Scientist: Our target is a bacterial trigger factor ribosome-binding domain-containing protein, possibly just one domain of it. The site is a helical surface with both charged and hydrophobic side chains, and the binder is an antibody Fv.

The target sequence is MTHGATATKEILMAMTLKLNVTFPLSIVVSSETIKDFQEAREEARKILADEKAKGRLKGETKYRVELLAGDKTDEQCFEQIYRQGIRECIKKDLAKEIAGSESRVRVGDVKVAFEAREVPEVELSERWTKTV

The starting binder is VH: QVQLTESGPGLVAPSQSLSITCTVSGFSLTDDGVHWVRQPPGKGLEWLVVIDSDGSTYYNSALKSRLSISKDNSKSQVFLKMNSLQTDDTAMYYCARLLAKDYWGQGTTLTVSS VL: DIELTQSPATLSVTPGDSVSLSCRASQSVLMFLHWYQQKSHESPRLLIKYGALLMSGIPSRFSGSGSGTDFTLSINSVETEDFGMYFCQQSLSSPRTFGGGTKLEIK

A model of the two together, with the target as the first chain:
Amino acid sequence: MTHGATATKEILMAMTLKLNVTFPLSIVVSSETIKDFQEAREEARKILADEKAKGRLKGETKYRVELLAGDKTDEQCFEQIYRQGIRECIKKDLAKEIAGSESRVRVGDVKVAFEAREVPEVELSERWTKTV
Amino acid sequence: QVQLTESGPGLVAPSQSLSITCTVSGFSLTDDGVHWVRQPPGKGLEWLVVIDSDGSTYYNSALKSRLSISKDNSKSQVFLKMNSLQTDDTAMYYCARLLAKDYWGQGTTLTVSS
Amino acid sequence: DIELTQSPATLSVTPGDSVSLSCRASQSVLMFLHWYQQKSHESPRLLIKYGALLMSGIPSRFSGSGSGTDFTLSINSVETEDFGMYFCQQSLSSPRTFGGGTKLEIK
Repeated sequence: MTHGATATKEILMAMTLKLNVTFPLSIVVSSETIKDFQEAREEARKILADEKAKGRLKGETKYRVELLAGDKTDEQCFEQIYRQGIRECIKKDLAKEIAGSESRVRVGDVKVAFEAREVPEVELSERWTKTV
Repeated sequence: QVQLTESGPGLVAPSQSLSITCTVSGFSLTDDGVHWVRQPPGKGLEWLVVIDSDGSTYYNSALKSRLSISKDNSKSQVFLKMNSLQTDDTAMYYCARLLAKDYWGQGTTLTVSS
Repeated sequence: DIELTQSPATLSVTPGDSVSLSCRASQSVLMFLHWYQQKSHESPRLLIKYGALLMSGIPSRFSGSGSGTDFTLSINSVETEDFGMYFCQQSLSSPRTFGGGTKLEIK
């Protein structure tokens, strides 16, 4: 609040612009990346099956082994990984790119929504065969 | 056991072309991809190219104009070709299976010298 | 291409010391960052996948942490067989770039 002694002069206040940004994003995960990831999931499951190795898990290592060895599908794991990465990247890089020396940028909660993936007929056939 | 073995010319003159063969055993080239990585003497590793199980190829963008990769699934061989060799192409060349089932060849030395 | 910058370039230590090696990516690689060891006259050996997953047969004195752009390889109580080169590598995008390496050497 400026002082009220001079009522005829307006003090310019900083302007805050509030907005929401929504944009579509496509991510293609290669078959090689999926294969590498599946191998890492099997390694993580072996670690959890070994009580001695499991007992040594701490901090970030424990989190990653639990993510990899868990009962999420590969798709659900990638969704979690990319959601976290997109949130971090947008918060960090958007503020950096827009802010100048005379402005401040605050990025709020970044919401990421994944669309249902259409499963190719070949993949569906293989899954059905294995479950039977 | 899984093995990868590189064979190449050893010494090549500048401006010539390199052909290196990776012979694999213990796995099928239709099941897993093969990567090429090089290492100049006393320096770091540089990823070059991969040929995946389905024949798809991905190249290091800085070298793409000089590289080609192919394979013969029935002979269990992967072929690397590099054109327009220069002295800074002198390195140890490895073929490898990265990450999924990490296996590396012993490497073959290429010296580019007149 | 994603550039990986490793620091320091050289670490001189005495066996028994604990050390940390840094890898910084020019852009986020999420958790798709891996660590290799290369001893003199040998092919590289994979130590850690996905920033923190220790490969079978690798001693538990090795550990990894980090995500995004900043990753650390830690060795608790360095042993004489640990001396050599250490490389980080990313697999988020092609080319699958390597860092320039950190040389771990005896003081």

Colleague: All structures and outcomes here are computed, and none has been measured. Numbering runs sequentially along each chain, without an antibody scheme. The baseline is the best design so far.

Scientist: Are light L30M and F32E together positive, negative or neutral for affinity?

Colleague: Strongly negative, by prediction. In CDR-L1, Leu30 rests on target Ile81, Tyr82 and Gly85, and Phe32 on Phe78 and Ile81. The variant has no reliable pose. Burying glutamate in that hydrophobic patch is probably costly, though neither swap is tested alone.

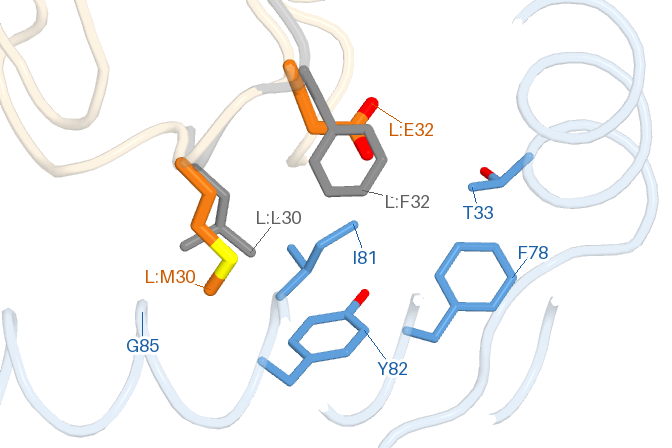
Light L30M and F32E by target Phe78, Ile81 and Tyr82, with old side chains gray, new ones orange and target residues blue. Only one of the repeated predictions is pictured each time, with dashes for its possible hydrogen bonds; the text goes by what most predictions agree on, which may be fewer bonds.

Scientist: Would light M31A make the complex more or less stable?

Colleague: Far less stable, the prediction says. Met31 reaches target Arg64, Leu67 and Ile81. No convincing pose emerges with alanine, which is presumably too short to fill that space.

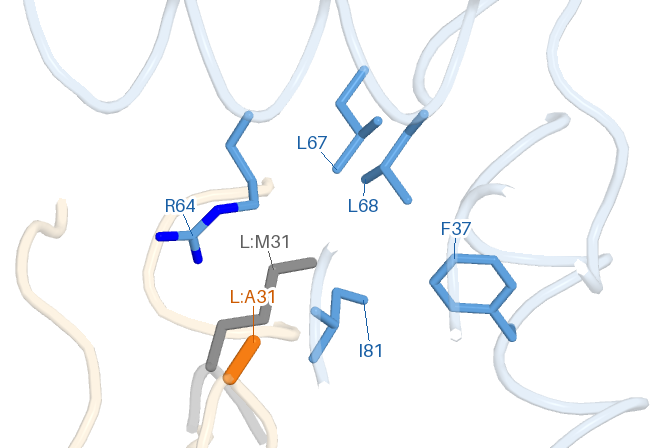
Light M31A by target Arg64, Leu67 and Ile81.

Scientist: Should light L53F with S56N bind worse than the baseline?

Colleague: Yes, it is predicted to. In CDR-L2, Leu53 lies against target Ala40 and Ala44, while Ser56 grazes Glu43. The new pose is uncertain. A rigid ring may fit poorly against that helix, but either swap could be responsible.

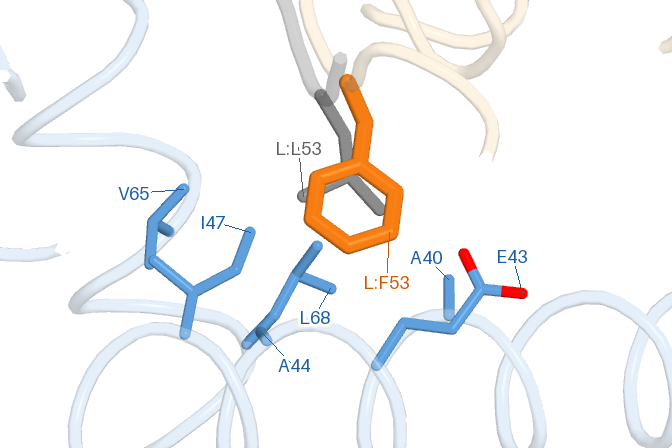
Light L53F by target Ala40 and Ala44.

Scientist: Does heavy K101P with light Y50L gain or lose affinity?

Colleague: Neither, as modelled. Heavy position 101 only brushes target Glu39 either way. Light Leu50 loses tyrosine's hydrogen bond to the target Phe37 backbone, but keeps the packing on Phe37 and Ala40 and adds Leu68. Light Lys49 gains a salt bridge to target Asp36, so gains may offset losses.

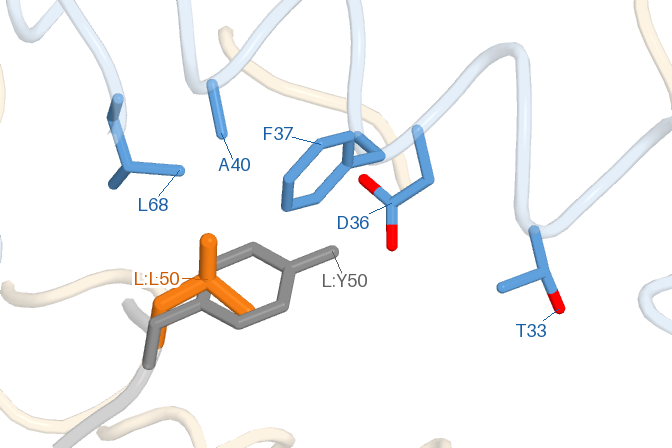
Light Y50L by target Phe37, Ala40 and Leu68.

Scientist: Is light Y50T with L53Y worse at binding?

Colleague: Yes, predicted far worse, with no trustworthy pose. Threonine may be too small to cover target Phe37 and Ala40, and tyrosine too bulky beside Ala44. Their effects can't be separated.

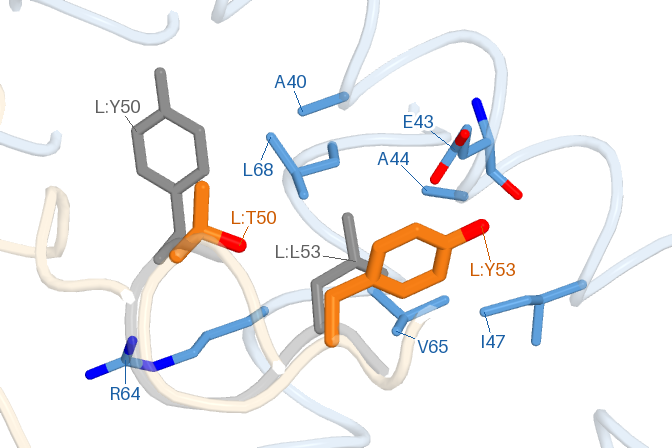
Light Y50T and L53Y by target Ala40, Ala44 and Leu68.

Scientist: I only want swaps that improve binding. Does light L30F qualify?

Colleague: It does; predicted binding rises, making this the baseline. Phe30 keeps target Tyr82 and Gly85, trading Ile81 for Cys89. Glycine has no side chain, which plausibly leaves room for a ring to lie against the helix. Light Phe32 also gains contact with target Tyr82, and light Arg96 a hydrogen bond to Thr33.

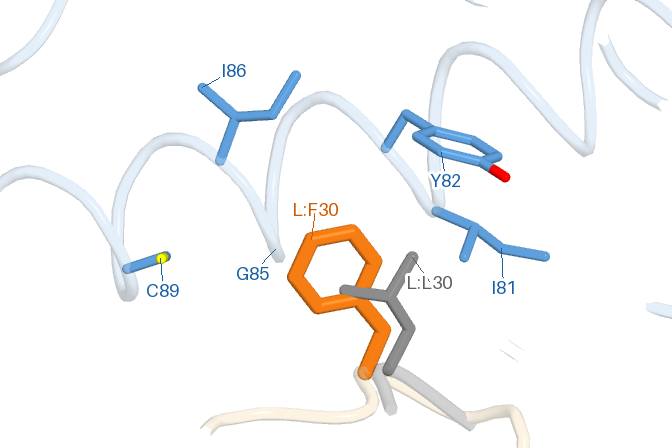
Light L30F by target Tyr82, Gly85 and Cys89.

Scientist: How do you rate light Y50R for affinity?

Colleague: Sharply negative, computationally, and without a dependable pose. Tyr50 covers target Phe37 and Ala40, with its backbone bonded to Arg64. A positive charge probably suits that nonpolar spot poorly.

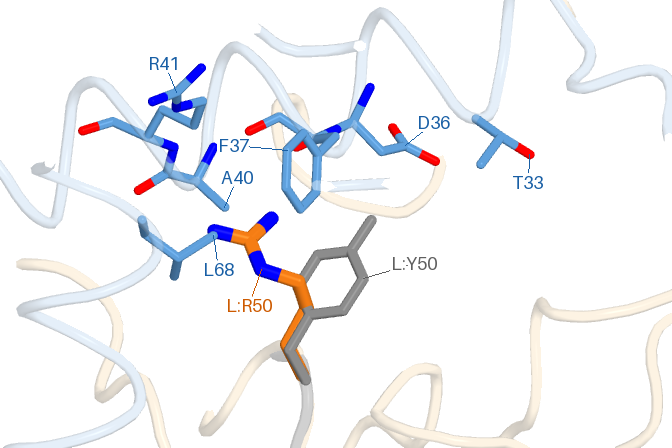
Light Y50R, laid onto the earlier design's pose, by target Phe37, Ala40 and Arg41.

Scientist: Would the complex be more or less stable with light Y50F?

Colleague: Less stable, as modelled. Phe50 keeps target Phe37 and Ala40 and adds Asp36, but the backbone bond to Arg64 goes, as do hydrogen bonds from heavy Gly33 to Glu32 and light Arg96 to Thr33. The missing hydroxyl is an incomplete explanation, since leucine was tolerated in a paired swap.

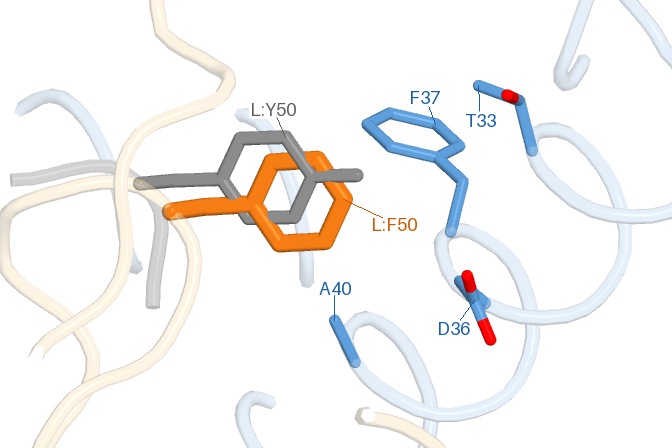
Light Y50F by target Asp36, Phe37 and Ala40.

Scientist: Should heavy L99M bind worse than the baseline?

Colleague: No, it is predicted to bind better and becomes the baseline. In CDR-H3, leucine touches only target Asp36, while methionine spans Lys35, Asp36 and Glu39. Its flexible chain probably settles along their nonpolar stems. Heavy Lys101 gains a backbone bond to target Glu39, and light Lys49 replaces light Arg96 in bridging to Asp36.

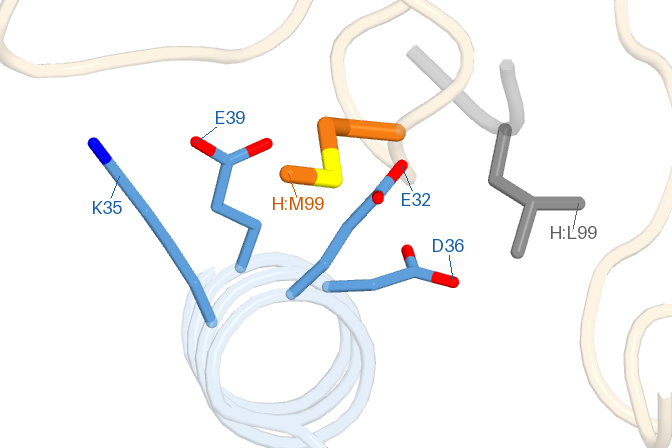
Heavy L99M by target Lys35, Asp36 and Glu39.

Scientist: Does heavy A100Y with light F30Y gain or lose affinity?

Colleague: It loses a great deal in the prediction. Heavy Tyr100 adds target Glu43 to alanine's contacts, but heavy Arg97 and Lys101 lose their bonds to Glu39. Light Tyr30 loses the contact Phe30 makes with target Ile86 in this baseline. Either swap could be disruptive.

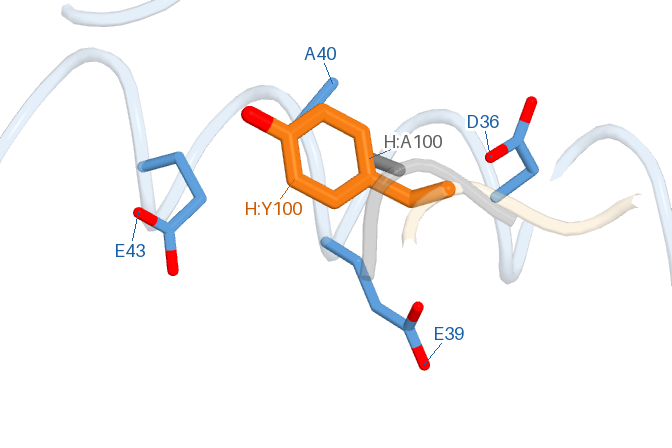
Heavy A100Y by target Glu39, Ala40 and Glu43.

Scientist: Is light G51F worse at binding?

Colleague: Yes, much worse by prediction. Glycine scarcely meets target Arg64. Phenylalanine presses against it, but light Tyr50 loses its backbone bond to that arginine and light Ala52 its packing there. The ring likely displaces a close-fitting loop.

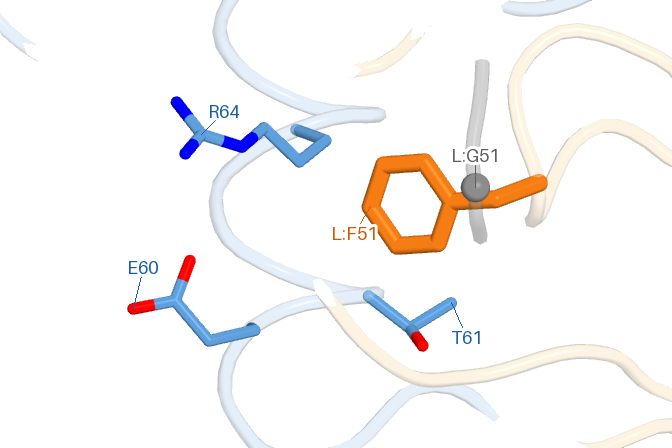
Light G51F by target Glu60, Thr61 and Arg64.

Scientist: Does heavy A100K qualify as an improvement?

Colleague: No, predicted binding falls. Lysine forms salt bridges with target Asp36 and Glu39, but gives up alanine's backbone bond to Asp36 and contact with Ala40. Heavy Arg97 loses its bridge to target Glu39, and heavy Asp32 its bridge to Lys35. The new charge pairs seem to come at the expense of existing ones.

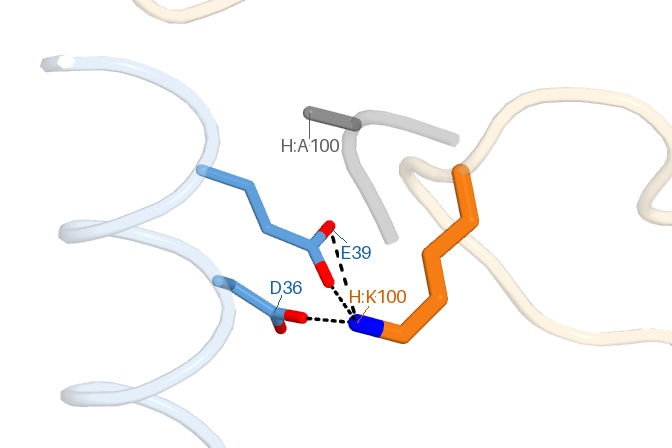
Heavy A100K by target Asp36 and Glu39, with the old binder laid onto the new pose.

Scientist: How do heavy A100S and light M31F together rate for affinity?

Colleague: Negative, most likely, going by the prediction. Heavy Ser100 adds hydrogen bonds to target Asp36 but loses Ala40. Light Phe31 keeps target Arg64 and Ile81 and adds Tyr63. Heavy His35 loses its bond to target Glu32. These contacts don't clearly explain the decline.

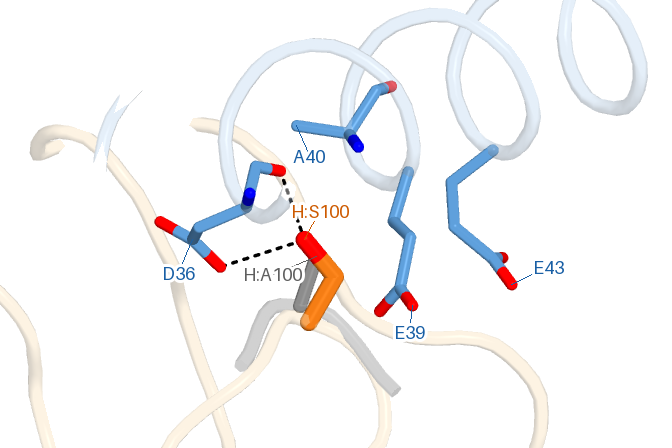
Heavy A100S by target Asp36, Glu39 and Ala40.

Scientist: Would light L53I with L92H make the complex more or less stable?

Colleague: More stable, as computed, so both enter the baseline. Leu53 touches target Ala40, Ala44 and Leu68; Ile53 gives up Ala40 but adds Glu43, Arg64 and Val65. In CDR-L3, Leu92 skims target Tyr82, and His92 makes no lasting contact. Isoleucine may fit better between the helices, though the pairing leaves credit unsettled.

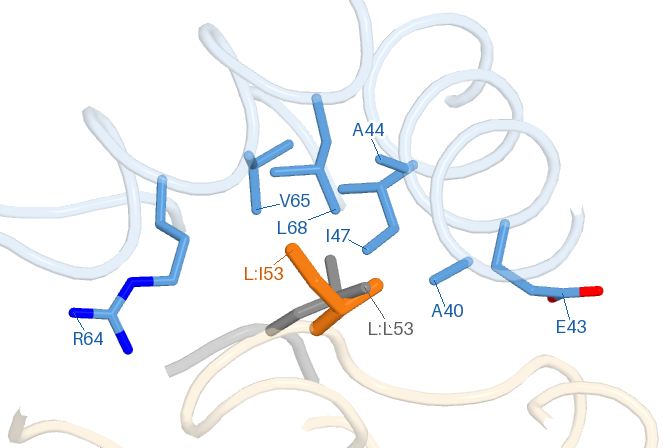
Light L53I by target Ala44, Val65 and Leu68.

Scientist: Should heavy D52L bind worse?

Colleague: No, it is expected to bind about the same, so the baseline stays. In CDR-H2, Asp52 sits against the like-charged target Glu32. Leucine keeps the contact without the charge, suggesting that the repulsion costs little.

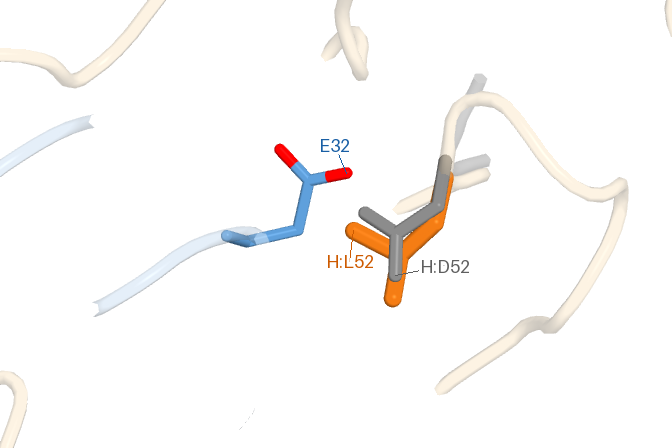
Heavy D52L by target Glu32.

Scientist: Does light A52W gain or lose affinity?

Colleague: It loses predicted affinity. Tryptophan touches target Thr61 and Arg64 just as alanine does, but light Tyr50 and Ile53 lose their holds on Arg64. Again, bulk appears to unseat this loop.

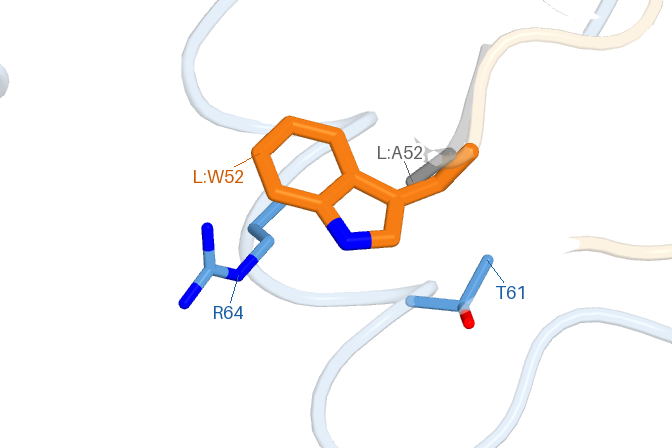
Light A52W by target Thr61 and Arg64.

Scientist: Is heavy G33A worse at binding?

Colleague: No, they are comparable in the prediction, and the baseline stays. In CDR-H1, glycine has no persistent contact, while alanine touches target Glu32. A methyl group against that charged residue apparently adds little.

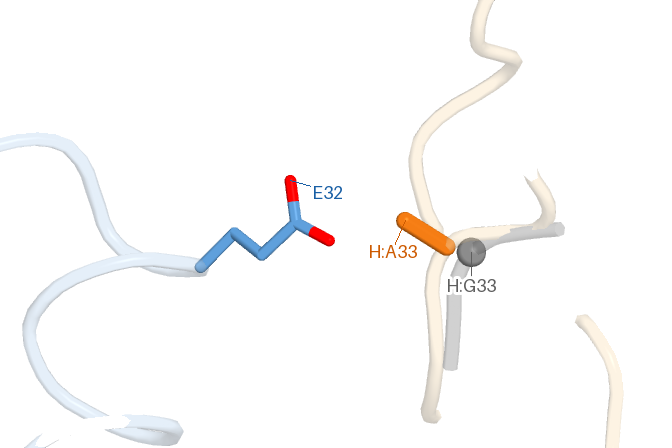
Heavy G33A by target Glu32.

Scientist: Which design comes out best overall?

Colleague: The one with heavy L99M and light L30F, L53I and L92H. It is predicted to bind far better than the start, with a confidently modelled interface.

Its sequence is VH: QVQLTESGPGLVAPSQSLSITCTVSGFSLTDDGVHWVRQPPGKGLEWLVVIDSDGSTYYNSALKSRLSISKDNSKSQVFLKMNSLQTDDTAMYYCARLMAKDYWGQGTTLTVSS VL: DIELTQSPATLSVTPGDSVSLSCRASQSVFMFLHWYQQKSHESPRLLIKYGAILMSGIPSRFSGSGSGTDFTLSINSVETEDFGMYFCQQSHSSPRTFGGGTKLEIK

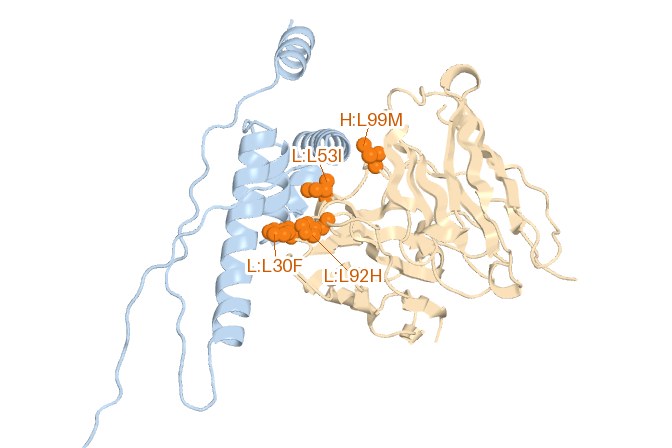
The whole final complex, with the target pale blue, the binder pale orange and side chains that differ from the start as orange spheres.

Scientist: What does this target want from a binder?

Colleague: The predictions favor hydrophobic light-chain contacts: phenylalanine at 30 over target Tyr82 and Gly85, methionine at 31 by Arg64 and Ile81, and phenylalanine at 32 by Phe78. They favor tyrosine at light 50 over target Phe37, small residues at 51 and 52 beside Arg64, and probably isoleucine at 53.

On the charged helix, they favor methionine at heavy 99 and alanine at heavy 100, keeping the salt bridges from heavy Asp32, heavy Arg97 and light Lys49 to target Lys35, Glu39 and Asp36, respectively. They disfavor shrinking light 31, putting charge into the hydrophobic contacts, rings at light 51 and 52 and perhaps 53, and new contacts that displace a neighbor's bonds.